# Substitutions in a minibinder against a fructosamine kinase family protein

The starting design is a 63-residue minibinder, modelled against a fructosamine kinase family protein from Gammaproteobacteria.

Target: SNETVQGWRNLAQQLALLHKQHTQAMYGFDWDNSLGSTAQPNKWQANWSSFFSEQRLGWQLQLLLEQGFGFGKIDSLVEKCRQRLQHYQPAPSLLHGDLWRGNVGFVADSPAVFDPACYYGDRETDIAFTTLFGRFPEQFYQTYQEIYPLDKTYTERQDLYNLYHVLNLAYLFRGAYLVQAQEMIKQLFY

Starting design: MAEDKIVELPDGRRFRLDPEQAELYEEVRRDAESMTASEVDGVLVAFIRLKDGSKVMLIFVED

Co-folded model of the target and the binder:
Amino acid sequence: SNETVQGWRNLAQQLALLHKQHTQAMYGFDWDNSLGSTAQPNKWQANWSSFFSEQRLGWQLQLLLEQGFGFGKIDSLVEKCRQRLQHYQPAPSLLHGDLWRGNVGFVADSPAVFDPACYYGDRETDIAFTTLFGRFPEQFYQTYQEIYPLDKTYTERQDLYNLYHVLNLAYLFRGAYLVQAQEMIKQLFY
Amino acid sequence: MAEDKIVELPDGRRFRLDPEQAELYEEVRRDAESMTASEVDGVLVAFIRLKDGSKVMLIFVED
Repeated sequence: SNETVQGWRNLAQQLALLHKQHTQAMYGFDWDNSLGSTAQPNKWQANWSSFFSEQRLGWQLQLLLEQGFGFGKIDSLVEKCRQRLQHYQPAPSLLHGDLWRGNVGFVADSPAVFDPACYYGDRETDIAFTTLFGRFPEQFYQTYQEIYPLDKTYTERQDLYNLYHVLNLAYLFRGAYLVQAQEMIKQLFY
Repeated sequence: MAEDKIVELPDGRRFRLDPEQAELYEEVRRDAESMTASEVDGVLVAFIRLKDGSKVMLIFVED
């Protein structure tokens, strides 16, 4: 499918309006699912800092440790993550959960998104991941911002949120992703 | 000119698609193995498993 400027604007509109729905009071999903081939826990929790630090970062760190790759004491890293988010409680939004260029396609100006790892969480995680493997076109961000402006402090969390995905890539593919994960952890927590 | 299309979801609910949305829906549906969908306040989210094992999420919004 061929991307168009209007297609990217349409995706931004669709995503922003989806993120605005806020139909759940807590973070999680009714089922555990997967991010790619990696299990993704989704136990309902009321606190975002606990959900993300335990079920996203802590989960991936534990999977990596079970494969012999450590990045420091998991409980310490989870607590550092929790403290970075401790005063931040976003309204839960239904997420795509794996939103990068390779998972977007178009028929005319109508976008489709592939291989979701859905849960109710911070919409900033969807937006953060669009930047990891090459940013989406600027028209996507402009339109998203017009409809549902990001918090002024969003950029402070972007790398923290993308660490979840880098850890998953390290778990699946090792190699340079292990190095990238170590560098991100150093920058974020030390 | 192409007209809006009413589609019936697996749970019996109906949703109005404009011609471009309908074209996308029909193209994805051609290869679909199963589908679930929900609608809240004019936002339809459909989750479709394709025959090749891949998954598609469609987000349709009313005008």

The binder's fifth strand pairs with a target strand, forming backbone hydrogen bonds from K55 to target D115 and from M57 to target V113. Its first helix lies against target V107, A108, S110 and A112, while V43, I59 and V61 meet the target helix carrying Q14, L17, L18 and Q21.

Every structure and binding outcome here is predicted by computation, not measured. Each round alters the template, meaning the best design so far.

1. Binder D4 lies in a loop, R13 in strand 2 and E39 in strand 3, none in steady contact with the target. Does D4E+R13Q+E39G make the association less stable? No, it is predicted to become more stable, and this design becomes the template. The new residues also stay off the target, though binder V40 gains a backbone hydrogen bond to target Q21. The effect is probably indirect, and no single substitution can be credited.

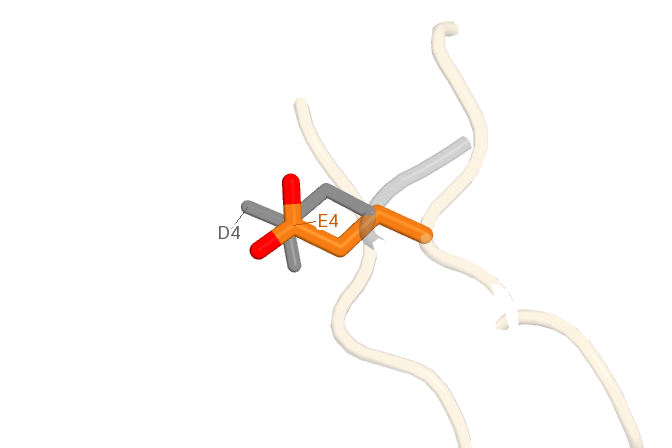
D4E, with no target residue near enough to draw; close-ups show old side chains in gray, new ones in orange and target residues in blue. The close-ups each come from a single predicted structure, whose polar contacts are dashed; the text goes by what most predictions agree on, which may be fewer bonds.

2. In the binder's first helix, Q21 has a backbone hydrogen bond with target S110, and L24 touches V107, S110 and A112. Binder M57 rests against target H96, V113, P116 and C118. Should I expect Q21L+L24Y+M57I to boost binding? No, expect a steep decline, and the template stays. The variant cannot be placed reliably on the target. Disturbing the helix and the paired strand together may be too much.

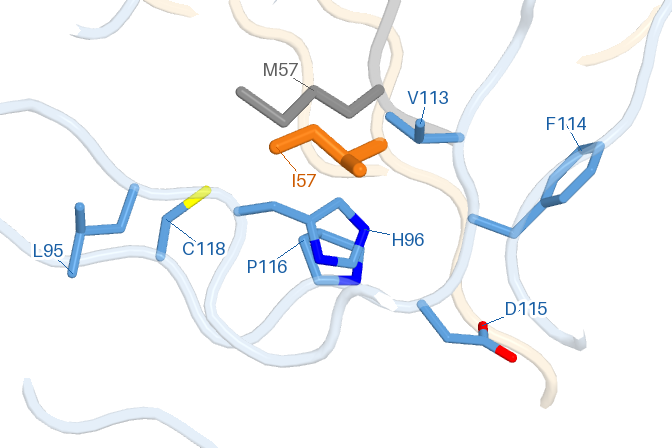
M57I near target H96, V113, P116 and C118.

3. Binder V43, in strand 4, touches target L17 and Q21, while V56 meets target F114 and M57 lies by H96 and P116. Can I order V43E+V56G+M57V without worrying about losing binding? No, predicted binding drops sharply. No dependable binding position emerges. Plausibly, glutamate puts charge beside a leucine, glycine loosens the strand and valine lacks methionine's reach.

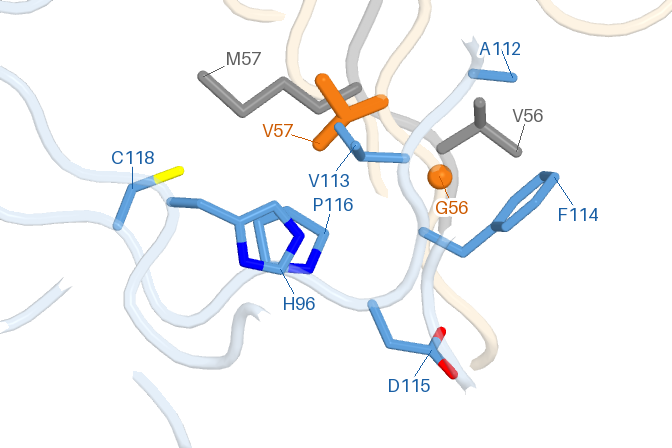
M57V+V56G beside target H96, V113, F114 and P116.

4. Binder V43 touches target L17 and Q21, its strand neighbor F47 covers P116 and C118, and binder L58 meets target A112. Does V43P+F47M+L58F make the association less stable? Yes, much less stable in the prediction. The modelled arrangement is too uncertain to read. Proline is a suspect because it lacks the backbone NH that strands use for pairing, but it is not tested alone.

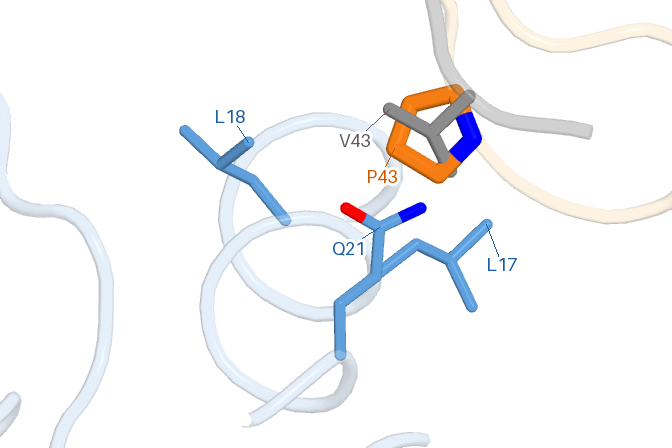
V43P beside target L17, L18 and Q21.

5. Binder V40, in strand 3, touches target Q21 and T23. On the paired strand, K55 bonds to target D115, and I59 lies against target Q14 and L18. Should I expect V40H+K55M+I59T to boost binding? No, expect a large decline. The backbone hydrogen bonds survive and M55 adds target P116, but T59 loses L18. Losing that nonpolar contact, or lysine's charge near D115, could be responsible.

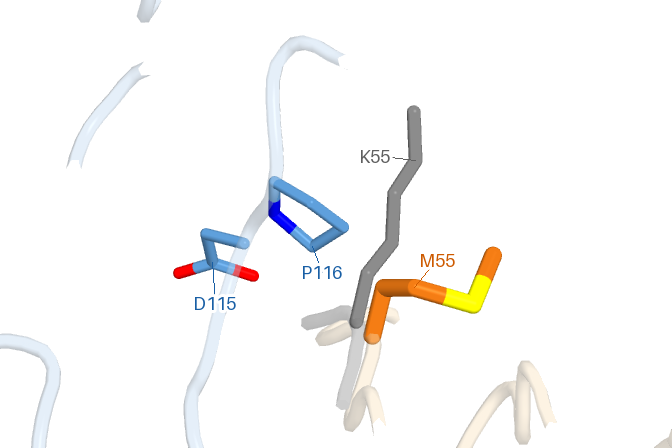
K55M beside target D115 and P116.

6. Binder E23, in the first helix, leans on target V107. Can I order E23Q without worrying about losing binding? Yes, predicted binding holds about steady, and the template is unchanged. Q23 keeps the contact, and binder E27 now reaches V107 too. The two side chains have similar shapes, so the charge here seems to matter little.

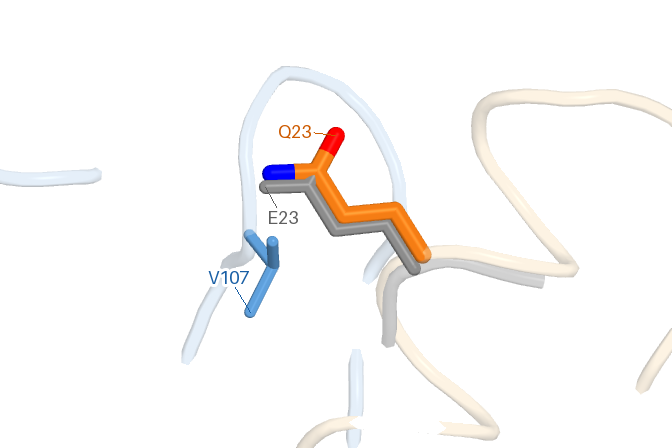
E23Q next to target V107.

7. Binder L24 touches target V107, S110 and A112, L58 also meets A112, and I59 contacts Q14 and L18. Does L24V+L58Y+I59V make the association less stable? Yes, modelled stability falls greatly. The binder finds no convincing placement. The shorter valines may leave gaps while tyrosine crowds A112, though these effects cannot be separated.

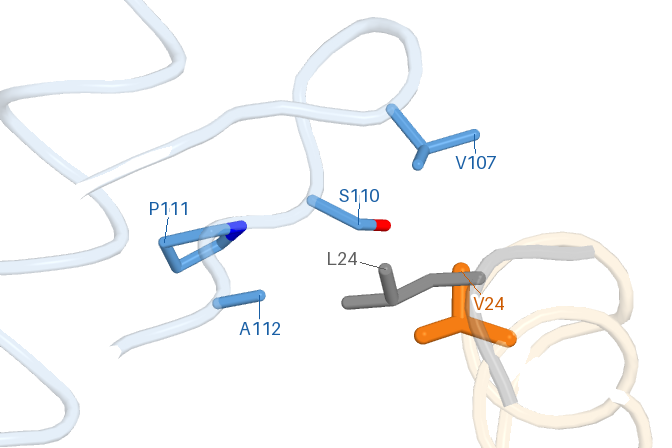
L24V near target V107, S110, P111 and A112.

8. Binder L24 sits against target V107, S110 and A112, and E27 only grazes V107. Binder V43 meets target L17 and Q21. Should I expect L24F+E27W+V43A to boost binding? No, expect a severe decline. The predicted complex is again unreliable. Aromatic rings on neighboring helix turns may be hard to fit, and alanine offers L17 less surface.

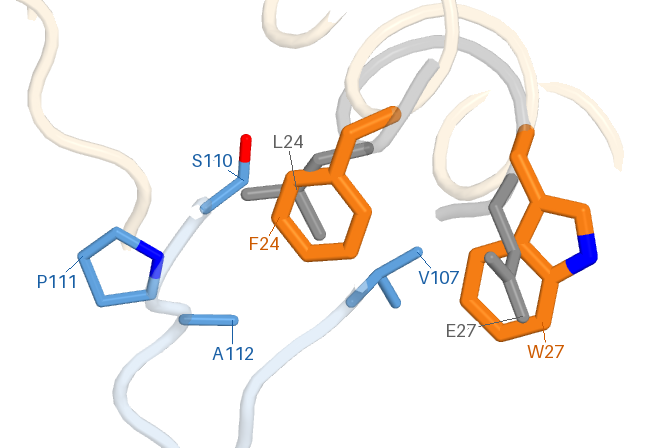
L24F+E27W near target V107, S110, P111 and A112.

9. Binder M57 fills the space by target H96, V113, P116 and C118. Can I order M57W without worrying about losing binding? No, binding is predicted to fall steeply. Tryptophan keeps those contacts and adds target L18, L94 and L95. However, binder F47 loses P116 and C118, and binder V40 loses its packing against target Q21. The rigid ring seems to displace other contacts, whereas slender, flexible methionine leaves room for them.

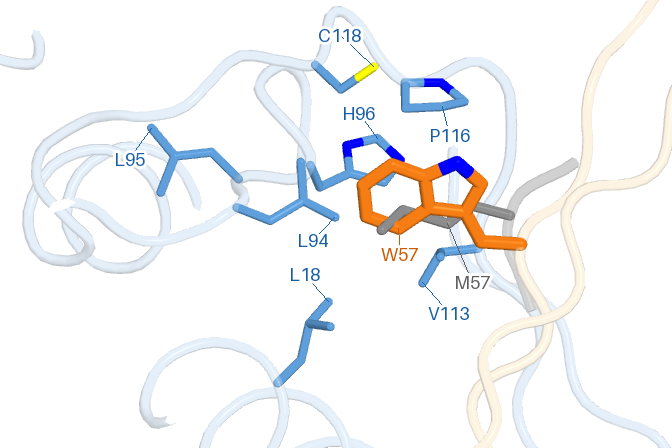
M57W among target L18, L94, L95, H96, V113, P116 and C118.

10. Binder I48, in strand 4, has no lasting contact with the target. Does I48F make the association less stable? No, computed stability rises, and I48F joins the template. F48 also stays off the target. Binder E20, V40 and D41 gain contacts with target D109, H22 and Q21 respectively, while backbone hydrogen bonds from E20 to target S110 and V40 to target Q21 disappear. Phenylalanine may adjust the binder's own packing and thus how it sits.

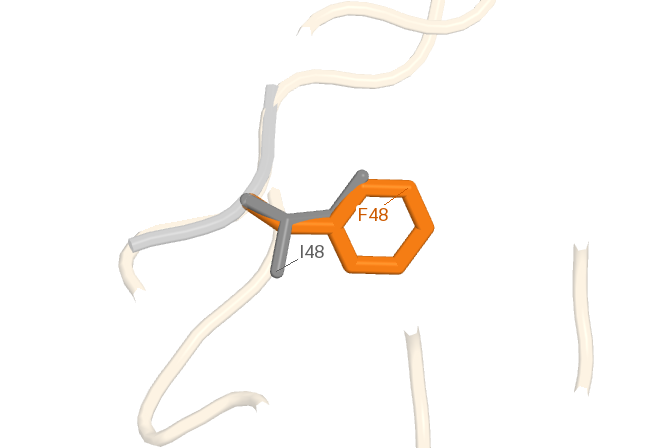
I48F, with no target residue close enough to be drawn.

11. Binder L24 now touches target V107 and S110, K55 bonds to D115, and V56 meets F114. Should I expect L24V+K55L+V56Y to boost binding? No, expect a major decline. V24 and Y56 keep the same partners, while L55 retains its backbone pairing and adds target P116. Elsewhere, binder V40, D41 and V43 lose contacts with target H22, Q21 and L18 respectively. That shift may matter, as may losing lysine's charge, as in round 5.

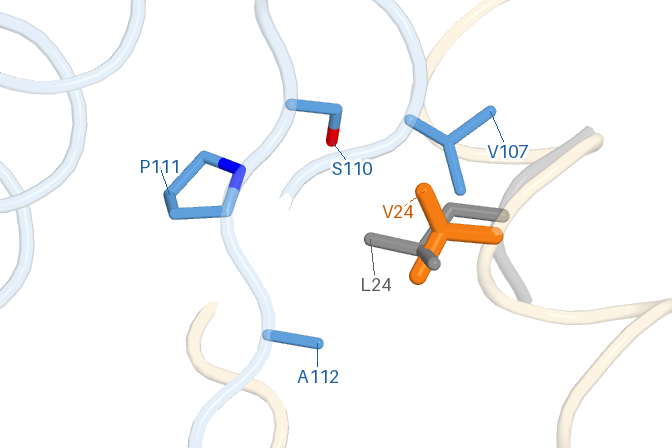
L24V beside target V107, S110, P111 and A112.

12. Binder L24 rests on target V107 and S110, while in strand 4, V45 touches L18 and F47 covers P116 and C118. Can I order L24Y+V45A+F47I without worrying about losing binding? No, predicted binding drops. Y24 adds hydrogen bonds to the backbone of target S110 and P111, and A45 keeps L18. But I47 loses C118, and binder E20 leaves target A108 and D109. The new bonds apparently do not repay the lost packing.

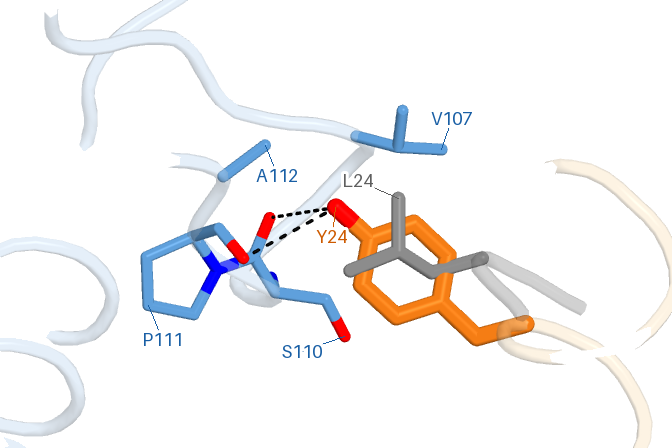
L24Y beside target V107, S110, P111 and A112.

13. Binder D41, in a loop, touches target Q21, V43 contacts L17, L18, Q21 and H22, and L58 meets A112. Does D41I+V43F+L58D make the association less stable? Yes, far less stable by prediction. No trustworthy bound structure results. Phenylalanine may crowd the target helix, and aspartate suits both a strand and a nonpolar neighbor poorly.

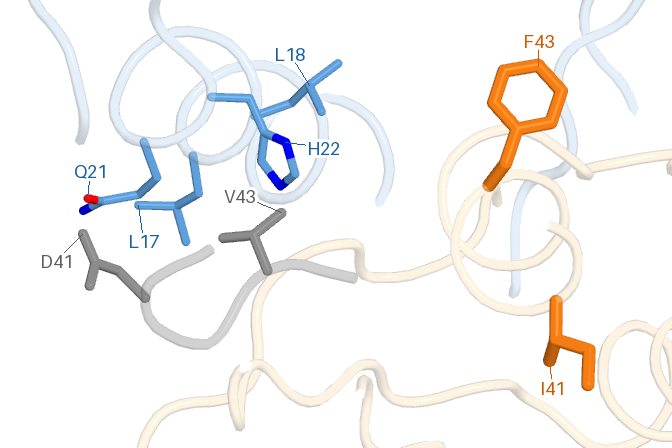
V43F+D41I near target L17, L18, Q21 and H22, with the variant laid onto the earlier design's pose.

14. Binder L24 lies against target V107 and S110. Should I expect L24E to boost binding? No, expect a decline. Glutamate keeps both contacts and hydrogen-bonds to target S110 and the A112 backbone, but the contacts gained in round 10 vanish. Partly burying a charge beside V107 probably costs more than the bonds return.

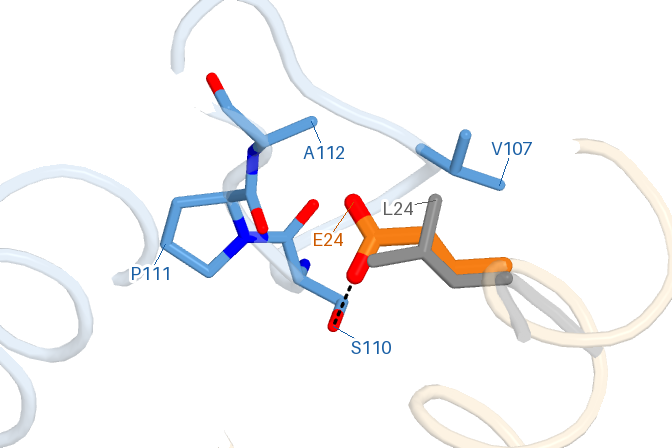
L24E beside target V107, S110, P111 and A112.

15. The template still has leucine against target V107 and S110. Can I order L24D without worrying about losing binding? No, modelled binding drops. Aspartate hydrogen-bonds to target S110, yet the same round 10 contacts are lost. Both acids fare worse, suggesting that the charge is unwelcome at either length.

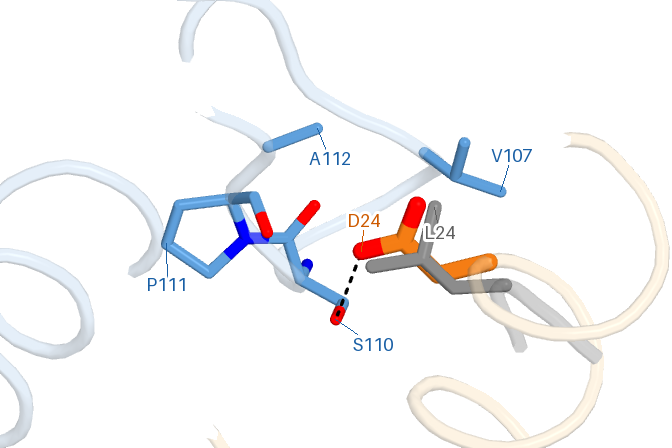
L24D beside target V107, S110, P111 and A112.

The best design comes from round 10 and carries D4E+R13Q+E39G+I48F. It has a confidently modelled interface and is predicted to bind better than the starting design.

Final design: MAEEKIVELPDGQRFRLDPEQAELYEEVRRDAESMTASGVDGVLVAFFRLKDGSKVMLIFVED

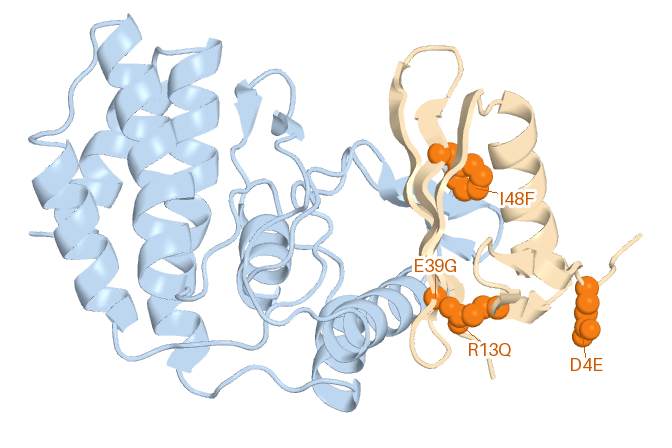
The final complex, with the target in pale blue, the binder in pale orange and side chains that differ from the start as orange spheres.

For this target, the predictions favor a binder strand paired with target V113 and D115, supported by closely fitting nonpolar side chains. The clearest preferences are binder M57 over bulky tryptophan near target H96 and P116, and L24 over either acid near target V107. Binder position 23 accepts glutamate or glutamine.

Evidence from combined substitutions is weaker, but favors keeping aromatic F47 over target P116 and C118, positive K55 near D115, V56 on F114 and L58 on A112. It likewise favors branched, nonpolar V43, V45 and I59 against the target helix around L18. Binder E20 and V61 also make contact but are untested.

The predictions discourage changing several interface residues at once, or chasing extra contacts at the expense of existing packing. Both predicted gains come from positions without steady target contact, so the supporting fold is worth exploring.